Side-chain changes in a nanobody against bacterial ThiS

The starting design is a nanobody (VHH) of 123 residues directed at the bacterial sulfur carrier protein ThiS. It has no reliably modelled position on that target, so none of its residues can be assigned a partner. All structures and shifts in binding described here are computed from predicted interfaces, and none is measured.

Target sequence: MEGLGCRNPRECRVMRLTVNGESRETDAGTLESLFKSLQLNPSLLLVEYNGKALLRSEWGDVSLGEGDNLELMSISAGG

Starting design: QVQLQESGGGLVQAGDSLRLSCAASGRISNFLLMGWFRQAPGKEREFVAASWKTEIYADSVKGRFTISRNNAKNTVYLQMNSLKPEDTAVYYCVAVASPLSSSDLGNDGAAYWGQGTQVTVSS

Co-folded model of the target and the binder:
């Protein structure tokens, strides 16, 4: 299976990522879209993308693809 | 379960250095992450630095601040060099003992926070 594992252009936008060790299917192509789909607050979120911890300024440079690995750490502002 | 105690804050001049310390006490050791956030008056709490899988820094402090850990003492340090007035804030220590579950990504992990230490940088 090449590309995004699909048979036509719209289906190619669904991909499988690993997030915190668990497989997930998503059509999000950017980190911002992914965080929104997961209902995460980005202001207190730390991101490791394919083994690289990202600065917040680097989030916009990421184009998510099939098989990408994300580790997310959501740190609450308080109780 | 866990108490975090910050120390080392204070009033300094622009260009000065400070070293913050945060010691964790209680039943938990071997934190996945220890780090620092800060909050200036009227602003949202923002990330500063963390010792996680590697050392991570906010863009605004990279190259000036250095985070380090002594795991045997459950203590994290923040060496702050070349301080600027915009670094003025209450600095909070944070420690995370449990990994996040992808099924509950919007959940507050097992994060512990200190009471904060004031850092004031005058111009």

Residues are numbered sequentially along each chain, without an antibody numbering scheme. The starting design is the running best at the outset.

The first variant is S102->N, at a CDR3 serine with no known partner. Predicted affinity is about the same, and the change is not kept. The asparagine hydrogen-bonds to the target's V19 backbone and to E22, and lies against E22 and R24. An amide suits such polar surroundings, but these contacts bring no clear predicted gain.

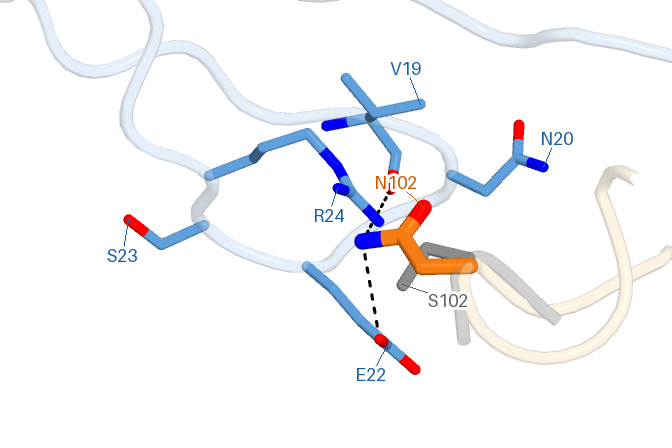
S102->N near target V19, N20, E22, S23 and R24, with the old side chain gray, the new one orange and target residues blue. These views use one predicted model apiece and draw its polar contacts as dashes; a bond that most other predictions lack is treated as absent in the text.

S102->R/D108->Y adds a positive charge to CDR3 and trades a negative one for an aromatic ring. Neither original residue has established contacts. The pair is predicted to be harmless but no improvement, and is dropped. The binder's placement remains uncertain.

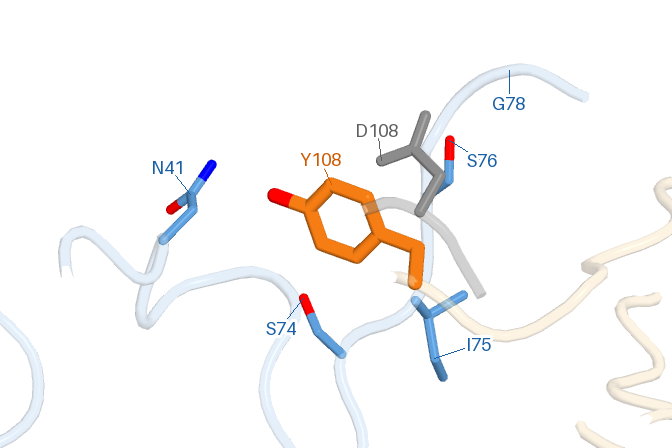
D108->Y with target N41, S74, I75, S76 and G78.

L33->K puts a charged side chain in place of a CDR1 leucine whose contacts are undefined. Predicted affinity is lower, so the leucine stays. There is no dependable pose to explain this, though the position may need a hydrophobic residue.

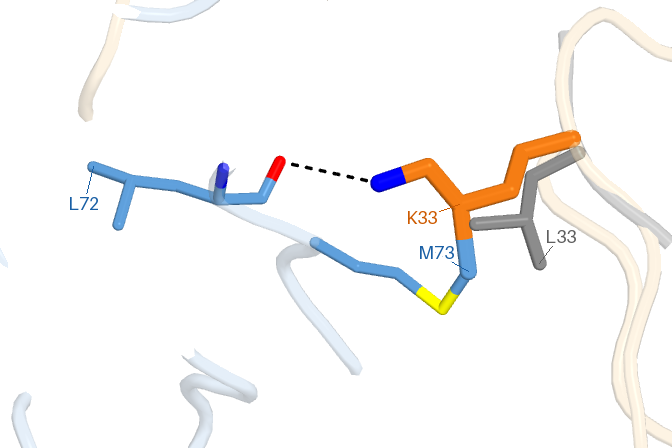
L33->K with target L72 and M73, the old binder laid onto the new pose.

D104->S removes a negative charge from CDR3, again at a residue with no assignable partner. Predicted affinity is essentially unchanged, and the variant is set aside. The serine cannot be placed against the target either.

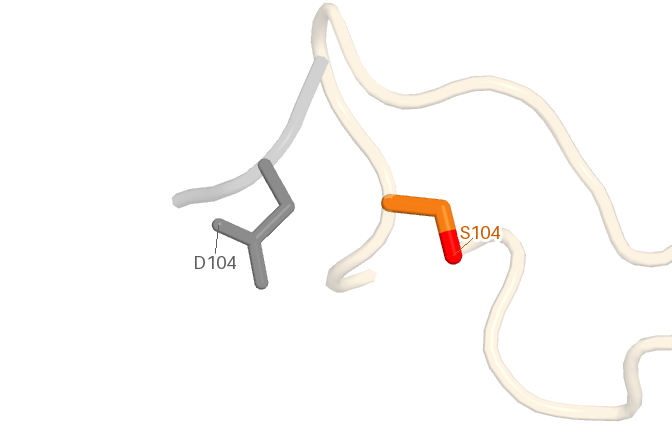
D104->S with the old binder laid onto the new pose and no target residue near enough to draw.

D59->Y/L100->I makes a CDR2 aspartate aromatic and moves the branch point of a CDR3 leucine. What either touches in the starting design is unknown. The combination is predicted to be neutral and is not retained. The binder still has no settled orientation.

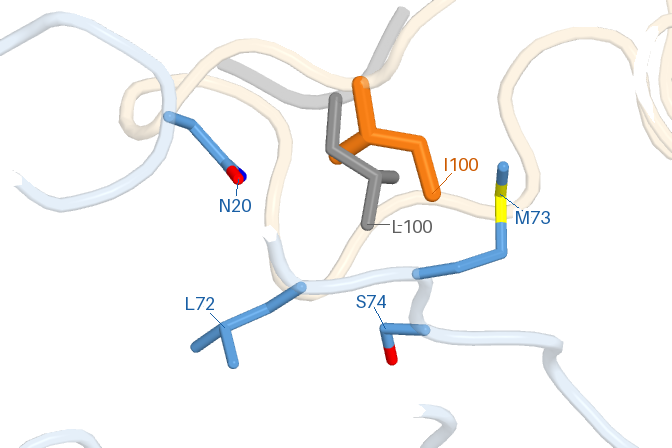
L100->I with target N20, L72, M73 and S74.

L105->E replaces another unplaced CDR3 leucine with an acid. The change is predicted to be harmless, without helping, and the starting design remains the running best. With the complex unresolved before and after, this says little about the position's surroundings.

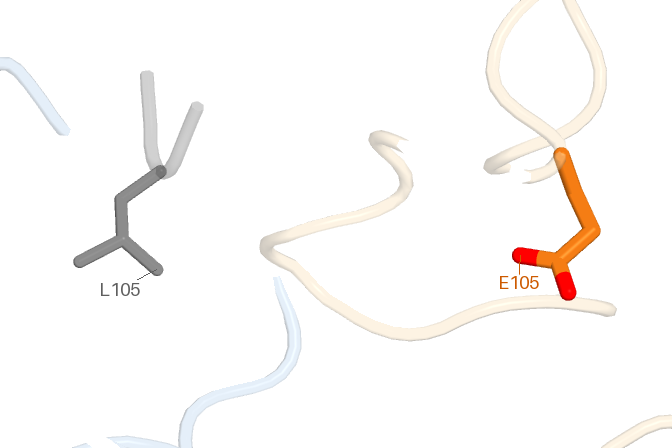
L105->E with the old binder laid onto the new pose and no target residue near enough to draw.

V96->L/A111->S enlarges a valine and adds a hydroxyl to an alanine, at opposite ends of CDR3. Neither has defined contacts beforehand. Predicted affinity stays about level, and both changes are left behind. No trustworthy interface emerges.

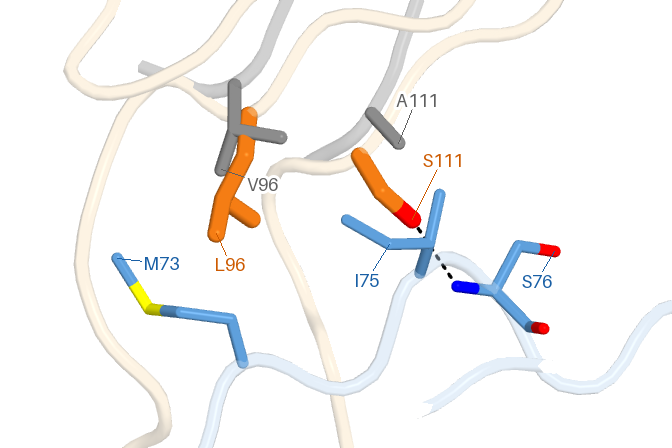
V96->L/A111->S with target M73, I75 and S76.

T54->Q/A111->S pairs the same serine with a longer polar side chain in CDR2, where the threonine also has no known partner. Predicted affinity is higher, and this variant becomes the running best. The binder now takes a defined position. Its Q54 hydrogen-bonds to the target's E48 and G51 backbone and rests against A53. Its S111 sits against the target's S76, hydrogen-bonding to both backbone and side chain.

Glutamine probably reaches partners that threonine is too short for, and polar anchors in separate loops may fix the orientation. Neither change is tested alone, so the credit belongs to the pair, especially as the serine gave no predicted gain alongside V96->L.

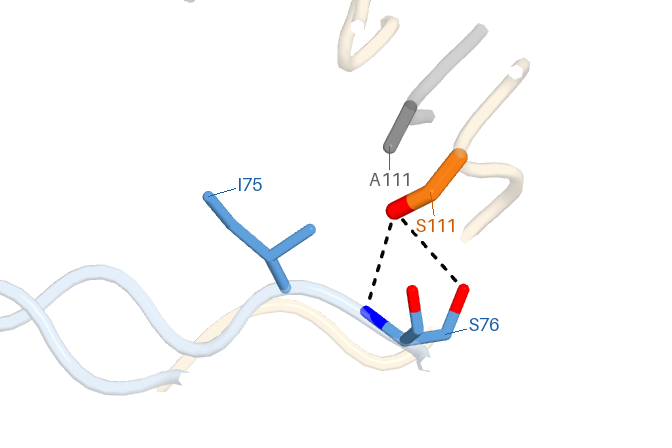
A111->S with target I75 and S76.

S111->M exchanges the serine bonded to target S76 for a longer, nonpolar residue. This is predicted to be harmful, and S111 stays. The pose becomes uncertain again. Methionine has no hydroxyl with which to keep those bonds, and its bulk may also fit poorly beside the target loop.

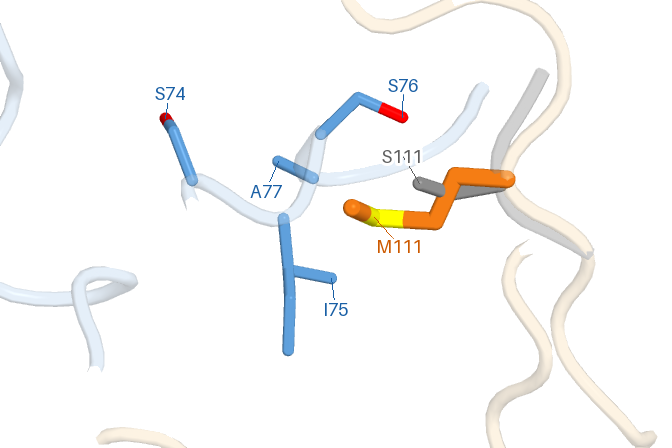
S111->M with target S74, I75, S76 and A77, the variant laid onto the earlier design's pose.

W52->Y alters a CDR2 tryptophan that lies across the target's L46, E71, L72 and M73, all in strands. Predicted affinity is lower, and the change is rejected. The tyrosine variant cannot be placed reliably. Its smaller ring probably covers less of this largely hydrophobic patch.

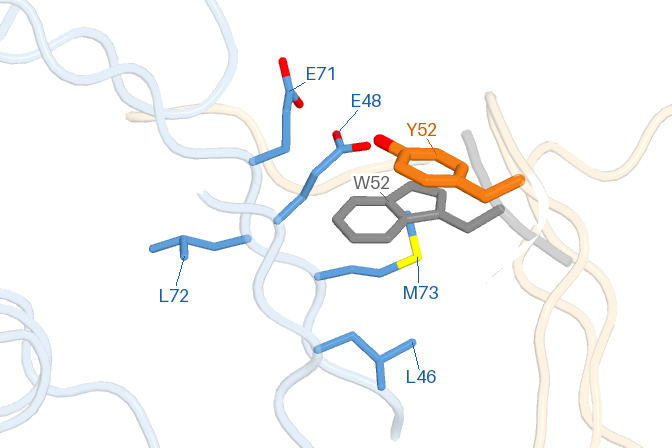
W52->Y with target L46, E48, E71, L72 and M73.

W52->F offers a purely nonpolar ring in place of the tryptophan on that same patch. Predicted affinity is much lower, so W52 remains. The defined pose is lost here too, suggesting that aromatic character alone is insufficient. No contacts are available to explain why phenylalanine fares worse than tyrosine.

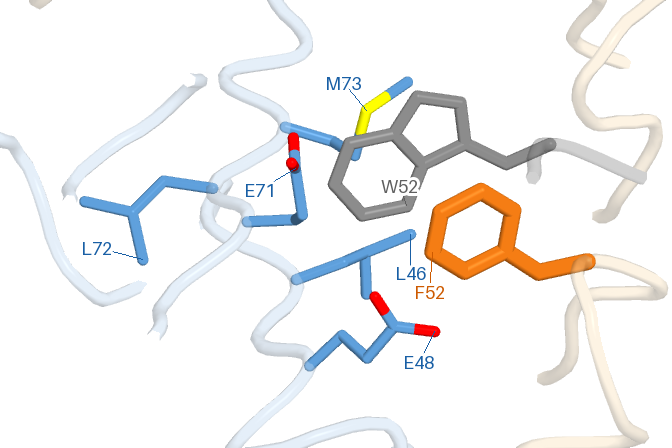
W52->F with target L46, E48, E71, L72 and M73.

S111->G removes the side chain that engages target S76. The change is predicted to be harmful and is discarded. Glycine only grazes S76, and the hydrogen bonds are gone. The binder's V94 and W113 gain contact with target I75 and S76 respectively, while its W52 loses target L72 and its I56 loses target L46. The missing hydroxyl, perhaps together with a looser backbone, seems to affect the fit as far away as CDR2.

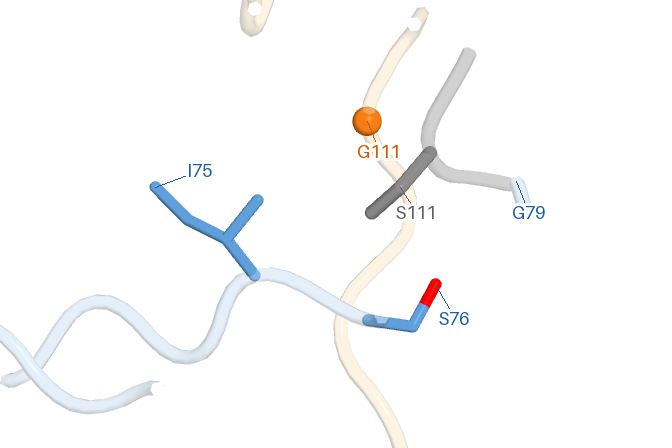
S111->G with target I75, S76 and G79.

S111->N tries a larger hydrogen-bonding group where serine bonds to target S76. Predicted affinity is again lower, and the running best stands. Asparagine brushes the target's S74, I75 and S76 without forming those bonds. Taken with methionine and glycine, this suggests that the site needs a polar group at serine's short reach.

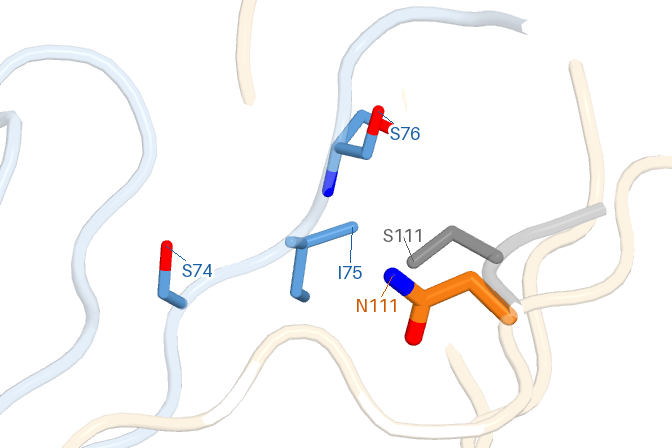
S111->N with target S74, I75 and S76.

Q54->K/D59->I changes two CDR2 residues. The glutamine bonds to target E48 and G51 and touches A53, while the aspartate has only a glancing contact with target L55. Together the changes are predicted to be harmful, and neither is kept. K54 still rests on target A53 but loses the hydrogen bonds, and forms no salt bridge with E48 despite its charge. I59 meets target S57. Elsewhere, the binder's S102 gains contact with target E22, and its W113 leaves target A77. Losing the glutamine's bonds is a plausible cause, but the effect of I59 cannot be separated out.

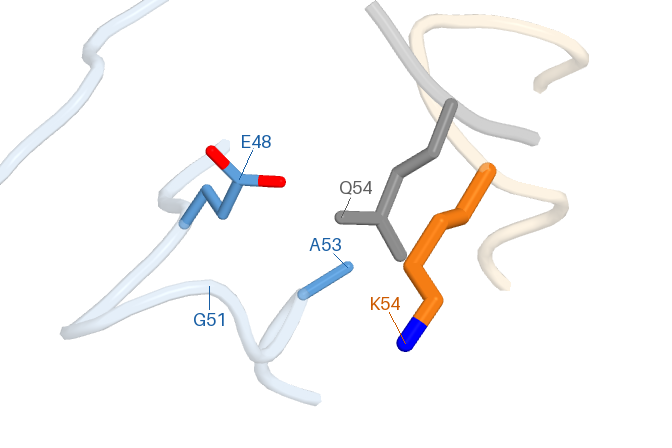
Q54->K with target E48, G51 and A53.

W52->M substitutes a flexible hydrophobic chain for the tryptophan covering target L46, E71, L72 and M73. Predicted affinity is lower, and the tryptophan is retained. Once more the binder has no dependable placement. Tyrosine, phenylalanine and methionine all lack the broad, fused ring of tryptophan, which is probably what this surface needs.

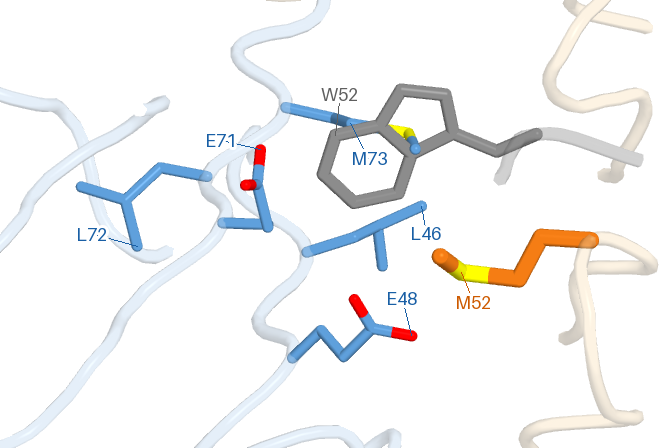
W52->M with target L46, E48, E71, L72 and M73.

D104->S is now made in the design carrying Q54 and S111, where the aspartate has no persistent contact with the target. The change is predicted to be helpful and joins the running best. The backbone of S104 hydrogen-bonds to target N20. The binder's D59 also gains a bond to the backbone of target R56, and its framework residue K62 comes against target L55.

Because the bond to N20 uses the main chain, the benefit may come from a smaller, uncharged residue letting CDR3 settle closer. The same change was neutral in the starting design, perhaps because there was no stable interface to refine.

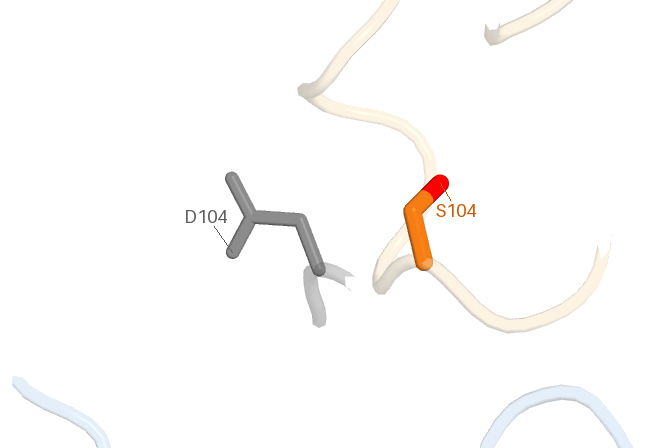
D104->S with no target residue near enough to draw.

K53->R alters a CDR2 lysine that lies against target E71 and forms a salt bridge with it. Predicted affinity is higher, and the arginine is carried forward in the new running best. R53 contacts both E48 and E71 on the target and forms salt bridges with them, although the binder's D59 loses its bond to the backbone of target R56. Arginine's wide guanidinium group probably spans the neighboring acids better than lysine's single amino group can.

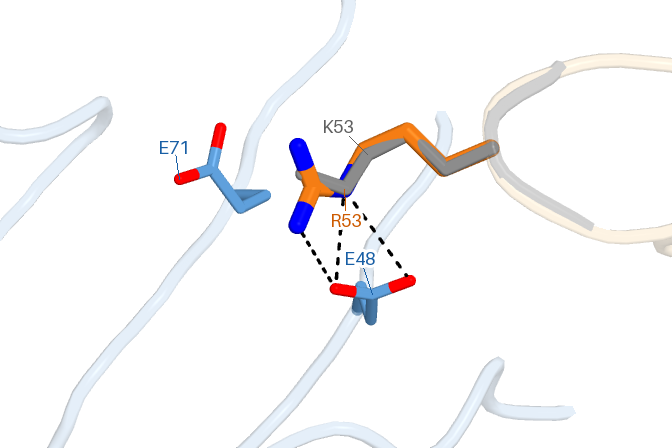
K53->R with target E48 and E71.

L105->E is repeated in this background, where the leucine lightly touches the target's V19, N20, L40, L72, M73 and S74. The change is predicted to be very harmful and is rejected. Glutamate makes no lasting contact, and the pose shifts. The binder's L100 moves against target L40 and L72, while its R45 loses a bond to the backbone of target A77 and its D59 loses both contact and backbone bond with target S57.

A charge is probably costly in this mostly nonpolar neighborhood, however light the leucine's contacts look. The starting design may have tolerated it only because it had no defined fit to disturb.

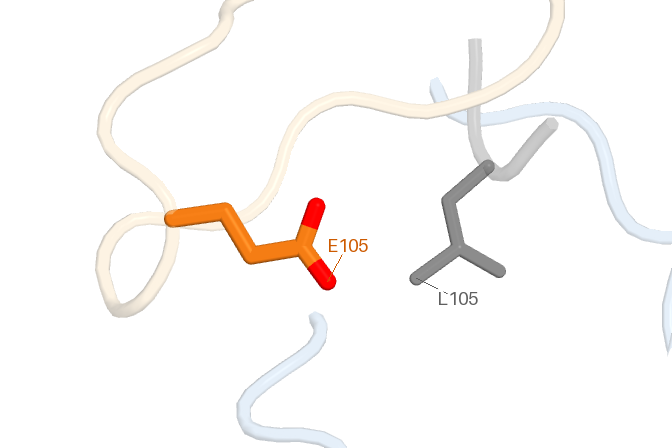
L105->E with the old binder laid onto the new pose and no target residue near enough to draw.

R53->V/Y57->F replaces the arginine that bridges target E48 and E71, and removes the hydroxyl from a CDR2 tyrosine that just reaches target L55. Predicted affinity is much lower, and the running best is unchanged. V53 touches E48 but makes no salt bridge, while F57 skims L55 as the tyrosine did. The binder also loses the contacts of I56 with target L46 and D59 with target S57, along with the backbone bond from S104 to target N20. The missing charge pairing is the likelier cause, though the two changes are not tested separately.

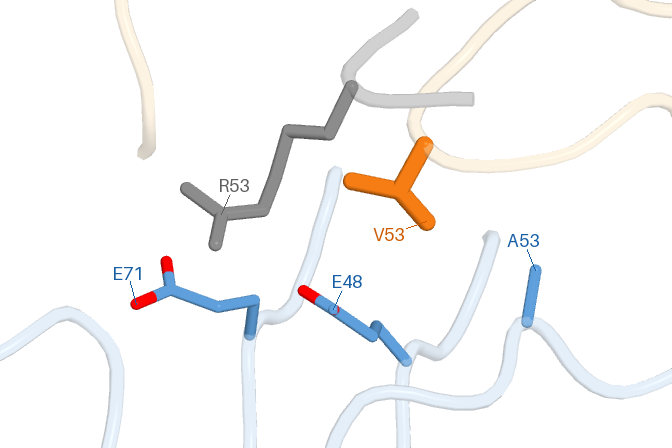
R53->V with target E48, A53 and E71.

The best design overall carries K53->R/T54->Q/D104->S/A111->S. Its predicted affinity is much higher than that of the starting design, and its interface is modelled with moderate confidence.

Final design: QVQLQESGGGLVQAGDSLRLSCAASGRISNFLLMGWFRQAPGKEREFVAASWRQEIYADSVKGRFTISRNNAKNTVYLQMNSLKPEDTAVYYCVAVASPLSSSSLGNDGASYWGQGTQVTVSS

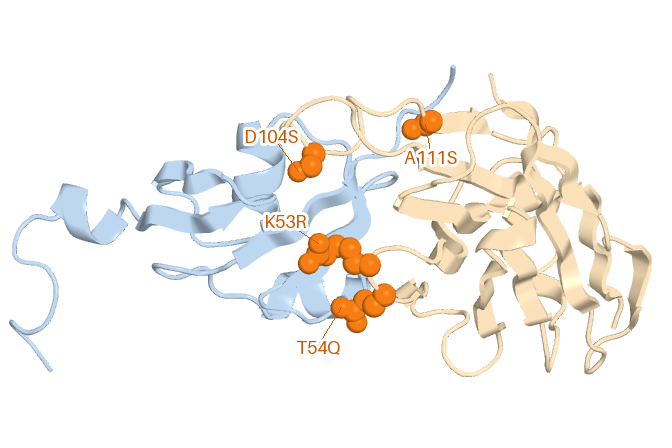
The whole final complex, with the target pale blue, the binder pale orange and the side chains that differ from the start as orange spheres.

Against ThiS, the predictions favor a hydrophobic center with closely fitted polar contacts around it. The center is the target's L46, L72, M73 and I75. Binder position 52 needs tryptophan, the only residue tried there that holds the pose. The binder's L32, L33 and V96 add cover over M73, and L33 and V96 also reach I75. The framework takes part too, with F47 on target L46, F37 on target L44 and I75, and W113 on target I75 and A77, though these positions are not varied.

Around that center, the predictions favor arginine at binder position 53 to pair with target E48 and E71, and glutamine at 54 to bond with target E48 and G51, although its support comes only from paired changes. Position 111 does best with a small hydroxyl-bearing residue against target S76. Serine is preferred to aspartate at 104, beside target N20, and leucine to glutamate at 105.

The changes to avoid are smaller side chains at 52, glycine or bulkier residues at 111, lysine at 33, an acid at 105 and, probably, loss of the positive charge at 53. Changes that look neutral before the binder has a defined pose deserve another test once it has one, since they can then be predicted to help or to harm.